Minibinder variants against a CaMKII association-domain protein

The surface covered by this 90-residue minibinder consisted mainly of a helix bearing aromatic and positively charged side chains, and a neighbouring loop with an isoleucine between two prolines. It belonged to a calcium/calmodulin-dependent protein kinase II (CaMKII) association-domain protein from unclassified Candidatus Omnitrophota. All structures and binding changes described here were computed, not measured.

Target sequence: MKTETQAKTSYKLSSWIPPEWNQTQRDVWNCLETHWDHLINKRVDEFIKYIHPDMVGYGHESPIPVDRPWLEKWVGFWTRSTNIAICELRPIQMKIHGDIAILQYFIFTVEVNQEGGKRVIRRYTMTWKKTPERWVVIASHNNLMNETLKD

Starting binder: SNGGKLSRRSKKAFKAVLKAVAYNAPLPLTREDLLELYEDLKDVSVEHARKVIEEFARDTGNEDVLELFPEDEDIIRFNEKLLRYLESLV

Predicted starting complex, target first:
Amino acid sequence: MKTETQAKTSYKLSSWIPPEWNQTQRDVWNCLETHWDHLINKRVDEFIKYIHPDMVGYGHESPIPVDRPWLEKWVGFWTRSTNIAICELRPIQMKIHGDIAILQYFIFTVEVNQEGGKRVIRRYTMTWKKTPERWVVIASHNNLMNETLKD
Amino acid sequence: SNGGKLSRRSKKAFKAVLKAVAYNAPLPLTREDLLELYEDLKDVSVEHARKVIEEFARDTGNEDVLELFPEDEDIIRFNEKLLRYLESLV
């Protein structure tokens, strides 16, 4: 008897696009969704293609800034030990200036490792730059939020 | 000078930074903790820094953190960035 293939697939990534956004804004958001989808599925080489060589950033109260060489190592390290079970992308606003997009959004994740799961809420400001292949992140800043939804 | 080593307090602060950057943990250090780390970090040897990273990995069961520092150059670059941040406090 052969093992039955599960027909139902759980989608880990959810998001929506504000109806007032134009095609350029939709294109940038689609790149963001794809970028996070690569991280969720641990496709590190594909994830890094959405990071400009000159990318710089900061996250959480870390004193150490992030650049592309560090991020490439860090993502490889992190994805070996951590799974993203749920990922919700919630847009706030996006401003387009030629080949530059400034995007703000919240991300909600459930992250699972050997010690268990945790719910993580971060707010992002990202700067994206258009290249011939795709929009890519050239700057990023995020904060870990401590707010609880109930109090 | 500390002869290229971190004090006990500075080791604790350095390990807290490692936890923050590697695991997105909060950084619960006072300004005084960071200033003492600054004074010690100015002359720290790569050898001592690697020992402290290895102590962190062993003490916390986080051996995979060593993947972030495969070469001495990775430690040097990390310490240079941290030192620049700490200098902003003076």

At the start, the binder's first helix lay against target Pro63, Ile64, Trp70, Trp74 and Phe77. Its fourth helix met the target helix, and its fifth mostly covered the loop. Each variant was made from and compared with the parent, meaning the best design up to that point.

The Ala22→Ile and Tyr85→Phe variant's affinity for the target was estimated to be far higher than that of the starting design. Ile22 kept alanine's backbone hydrogen bond to target Trp74 and its contact with Phe77, and also reached Trp70, while Phe85 rested on target Pro63 as tyrosine had. Binder Asp64 gained a salt bridge to target Arg80 and binder Val65 met target Phe77, although binder Val21 lost its backbone hydrogen bond to Trp74 and binder Phe78 left Trp70. Fuller coverage of the aromatic rings may explain the gain, but neither change was tested alone. This variant became the parent.

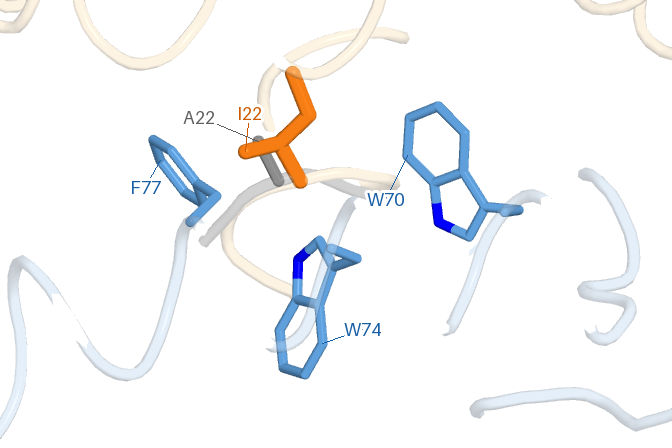
Ala22→Ile beside target Trp70, Trp74 and Phe77, with the old side chain in gray, the new one in orange and target residues in blue. The close-ups each come from a single predicted structure, whose polar contacts are dashed; the discussion ignores those that don't recur across predictions.

Under Ala20→Leu and Phe69→His, predicted affinity went down sharply, and the binder could not be placed reliably on the target. In the parent, Ala20 had only grazed target Glu61, Ser62 and Pro63, and Phe69, in a binder loop, had lain against target Trp70. Leucine may have crowded the target loop, or the more polar histidine may have been a poorer partner for tryptophan. Neither change was kept.

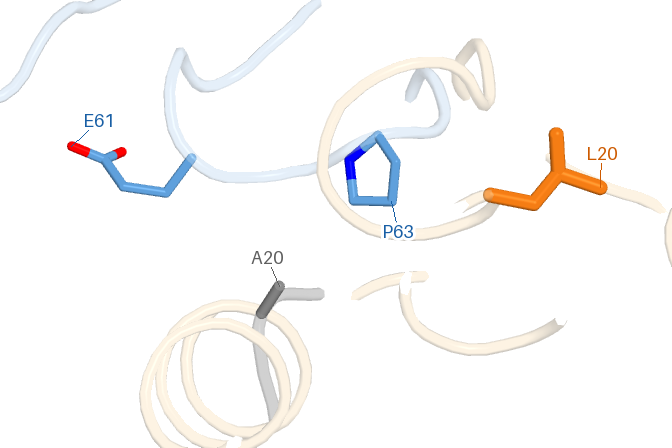
Ala20→Leu near target Glu61 and Pro63, with the variant laid onto the parent's pose.

The Asn24→Gln and Phe85→Gln changes seemed to hurt predicted binding. Loop residue Asn24 had scarcely reached target Arg122, whereas Gln24 hydrogen-bonded to it. Gln85 stayed on target Pro63 and added contact with Pro65 and a hydrogen bond to Tyr58. Binder Val17 also met target Pro63, and binder Leu68 gained a backbone hydrogen bond to target Lys73. These additions did not account for the decline; possibly they were outweighed by losing an aromatic ring against proline. The parent was retained.

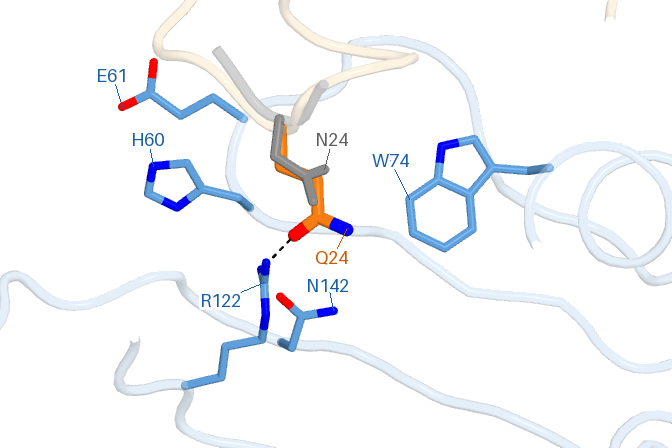
Asn24→Gln with target His60, Glu61, Trp74, Arg122 and Asn142.

The Val21→Asn change was predicted to leave the binder less able to bind the target. Valine, in the first helix, had nestled against target Pro63, Ile64 and Trp70. Asparagine kept only Ile64 of these and formed a hydrogen bond to target Ser62. That polar bond apparently did not repay the lost hydrophobic packing, and Val21 stayed.

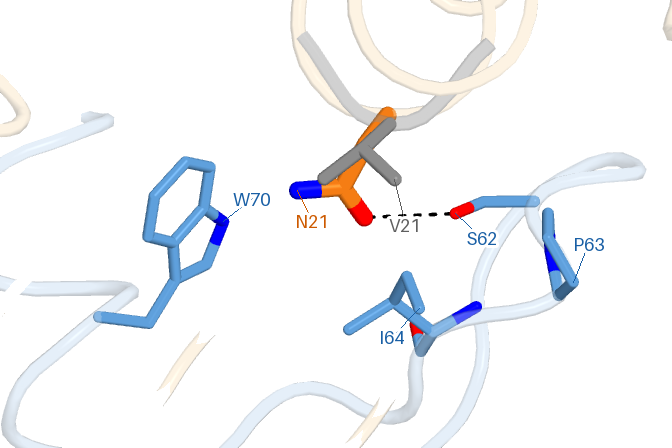
Val21→Asn among target Ser62, Pro63, Ile64 and Trp70.

Modelled affinity after Tyr23→Glu was greatly reduced, and no dependable bound arrangement emerged. Tyr23, at the end of the first helix, had leaned on target Phe77. Glutamate removed the ring and offered a charge to a nonpolar side chain, which probably explained the loss. The change was dropped.

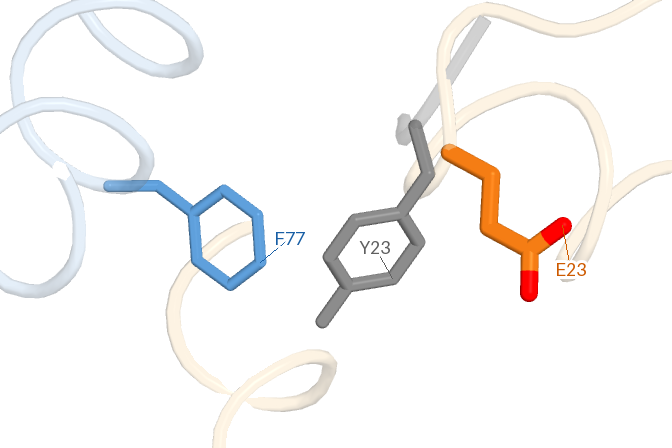
Tyr23→Glu next to target Phe77.

The Tyr23→Phe and Glu67→Asp variant's affinity was estimated to be close to that of the parent. Phe23 still lay against target Phe77, and the shorter Asp67 in the binder's fourth helix preserved the salt bridge to target Arg80. Binder Asn62 also came into contact with Phe77. This suggested that the ring at position 23 mattered more than its hydroxyl, though the two changes could have offset each other. The parent remained in place.

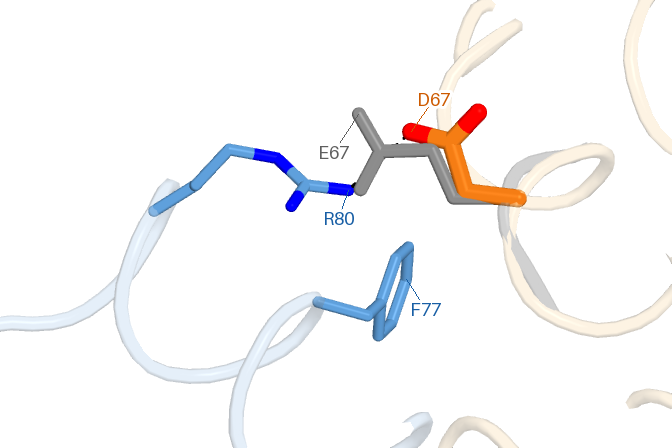
Glu67→Asp with target Phe77 and Arg80.

Under Asp64→Met and Leu68→Tyr, computed affinity fell steeply, leaving the binder's position uncertain. Both residues sat in the fourth helix, where Asp64 had touched target Phe77 and paired with Arg80, and Leu68 had fitted among target Trp70, Lys73, Trp74 and Phe77. Methionine could not supply the salt bridge, and tyrosine may have been too bulky for leucine's place. Either could have been responsible, and both were discarded.

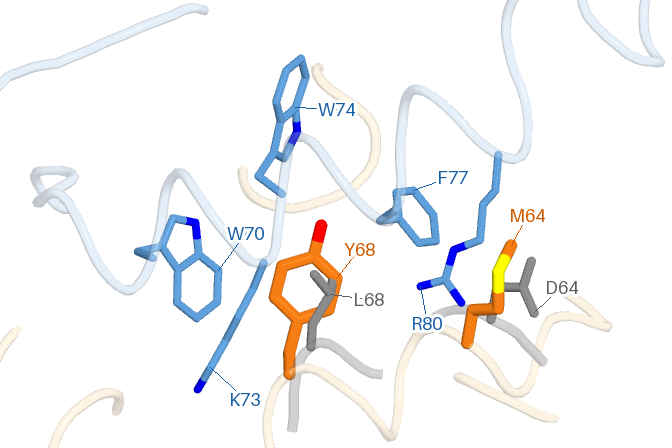
Leu68→Tyr and Asp64→Met with target Trp70, Lys73, Trp74, Phe77 and Arg80.

The Asn24→Glu change seemed to help predicted binding. Where asparagine had only brushed Arg122, on a target strand, glutamate formed a salt bridge with it. The extra length and negative charge probably let this binder loop engage the arginine without disturbing the packing nearby. As the only change, Glu24 could be credited with the gain, and this variant became the parent.

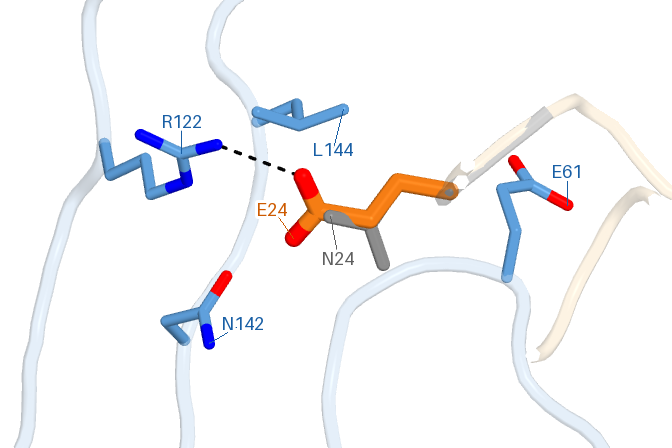
Asn24→Glu with target Glu61, Arg122, Asn142 and Leu144.

The Val65→Ile and Leu82→Arg variant was expected to be far less able to bind the target. Ile65 touched target Phe77 as valine had, but Arg82, in the fifth helix, all but lost leucine's contact with target Ile64. Binder Phe85 picked up Ile64, while binder Phe78 lost it. Binder Leu68 also parted from target Trp74, and binder Asp64 from target Arg80. A charge beside the hydrophobic loop may have unsettled the interface, although the larger residue at 65 could have contributed. Neither was carried forward.

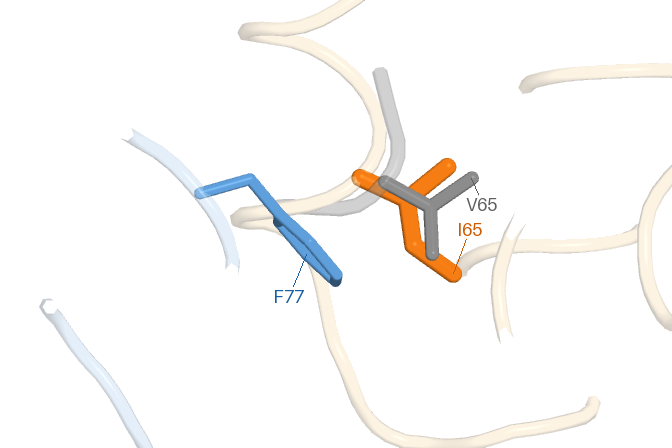
Val65→Ile next to target Phe77.

Predicted affinity after Thr60→Val and Glu67→Asp was improved. Position 60, in the third helix, made no consistent contact with the target as either residue, and binder Asp67 paired with target Arg80 just as glutamate had. The contacts therefore did not explain the gain. Valine might have improved the binder's own packing, but neither change was tried alone. Both passed into the new parent.

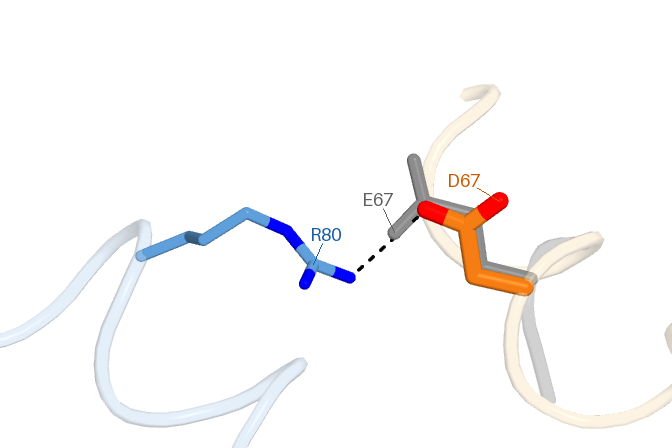
Glu67→Asp next to target Arg80.

The Tyr23→Trp and Asp64→Val variant's affinity was estimated to be far lower than that of the parent. Both new side chains still touched target Phe77, but Val64 lacked aspartate's salt bridge to target Arg80. Losing that charge pair was a plausible cause, as was a poorer fit of the larger tryptophan ring. The parent kept Tyr23 and Asp64.

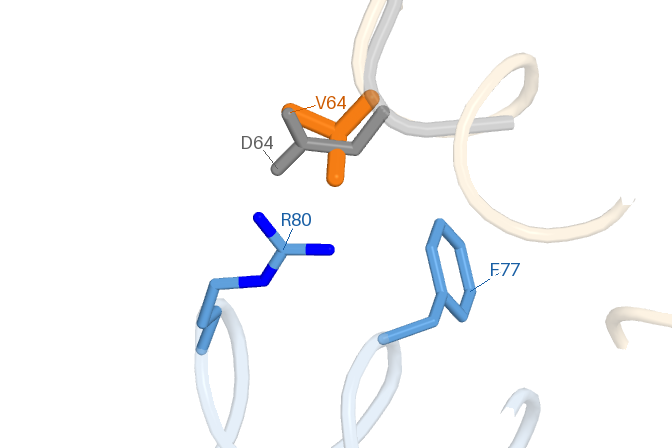
Asp64→Val with target Phe77 and Arg80.

Under Phe69→Leu and Leu82→Arg, modelled affinity dropped a long way, and the complex could not be predicted with confidence. In the parent, Phe69 had contacted target Trp70 and Leu82 had covered target Ile64. The result again fitted the idea that arginine was unsuited to that hydrophobic spot, but the loss of the ring at 69 could also have mattered. Both changes were set aside.

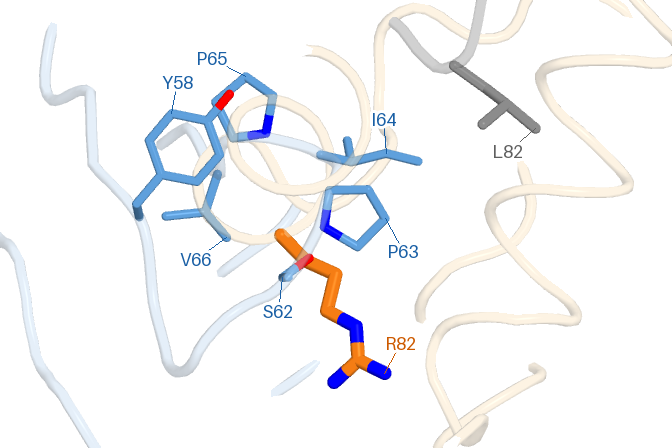
Leu82→Arg laid onto the parent's pose, near target Tyr58 and Ser62 through Val66.

The Val21→Tyr and Ile22→Met changes seemed to hurt predicted binding badly. Tyr21 retained valine's contacts with target Ile64 and Trp70 but lost Pro63. Met22 kept all of isoleucine's partners, touching target Trp70 and Phe77 and holding the backbone hydrogen bond to Trp74. So small a shift in contacts did not fully explain the drop; perhaps a bulky ring and a flexible chain fitted less well than the compact, branched pair. The parent was unchanged.

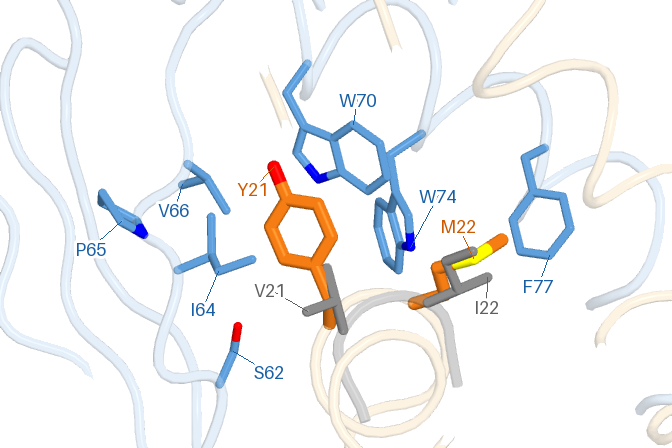
Val21→Tyr and Ile22→Met with target residues including Ile64, Trp70, Trp74 and Phe77.

The Leu68→Phe and Phe85→Leu changes were predicted to leave the binder much less able to bind. Phe68 met target Trp70, Lys73, Trp74 and Phe77 as leucine had and added a backbone hydrogen bond to Lys73, while Leu85 remained on target Pro63. Binder Ala20 gained contact with Pro63, and binder Pro70 came away from target Lys73. With most contacts intact, the cause was unclear. A ring may have been too large at 68, missed at 85, or both. Neither change was adopted.

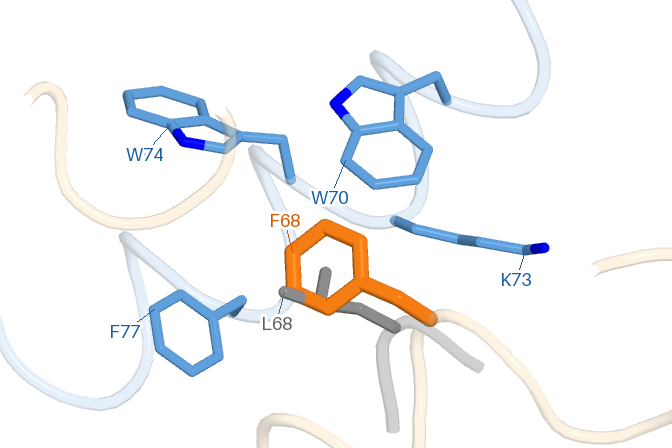
Leu68→Phe among target Trp70, Lys73, Trp74 and Phe77.

Computed affinity after Ile22→Val and Asn62→Met was reduced. Val22 kept the backbone hydrogen bond to target Trp74 and the contact with Phe77, but, like the original alanine, fell short of Trp70. Met62, in a binder loop, settled against target Phe77, which asparagine had only skimmed. The lost tryptophan contact may have outweighed that addition, though the two effects were not separated. The parent stood.

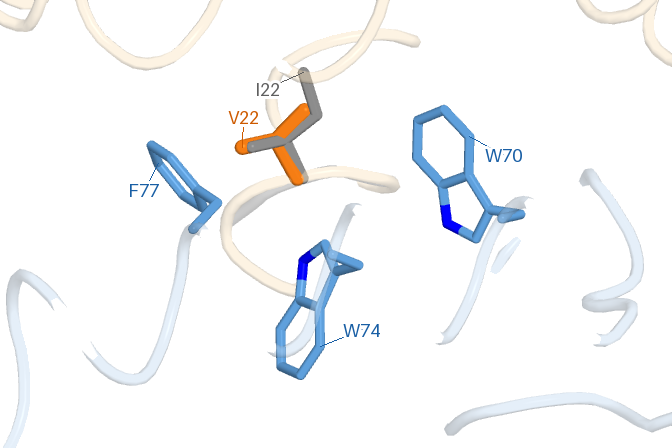
Ile22→Val with target Trp70, Trp74 and Phe77.

The best design overall carried Ala22→Ile, Asn24→Glu, Thr60→Val, Glu67→Asp and Tyr85→Phe. It was predicted to bind far better than the starting design, and its interface was modelled with confidence.

Final binder: SNGGKLSRRSKKAFKAVLKAVIYEAPLPLTREDLLELYEDLKDVSVEHARKVIEEFARDVGNEDVLDLFPEDEDIIRFNEKLLRFLESLV

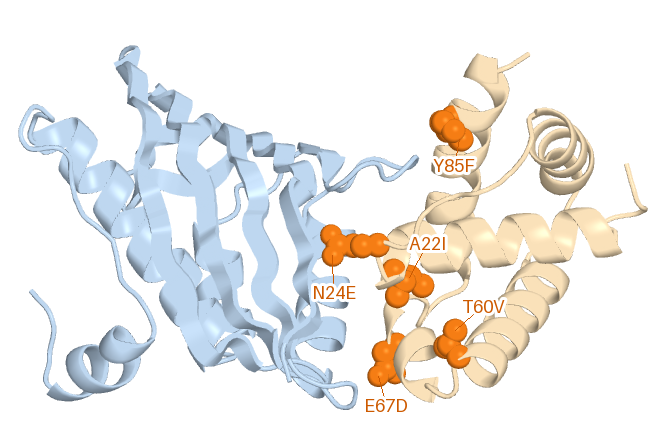
The whole final complex, with the target in pale blue, the binder in pale orange and side chains that differ from the start as orange spheres.

Against this target, the predictions favored closely fitted hydrophobic side chains at the centre of the interface. Binder Val21 spanned target Pro63, Ile64 and Trp70, while binder Ile22 and Leu68 lay against the aromatic face of the target helix. Rings appeared to suit binder positions 23, 69 and 85, facing target Phe77, Trp70 and Pro63 respectively, with either tyrosine or phenylalanine apparently acceptable at 23. Binder Phe78 and Leu82 covered target Ile64.

Around that centre, the predictions favored complementary charges: binder Glu24 for target Arg122, and acidic residues at binder 64 and 67 for target Arg80. Binder Asp74 and Lys81 also paired with target Lys73 and Asp67 respectively, though they were never varied. The clearest things to avoid, each shown by a single change, were polar asparagine at binder 21 and charged glutamate at 23. Paired changes argued less directly against rings at 21 or 68, a shorter side chain at 22, arginine at 82, and removing the acid at 64 or the rings at 69 and 85. New hydrogen bonds were not predicted to make up for lost hydrophobic packing.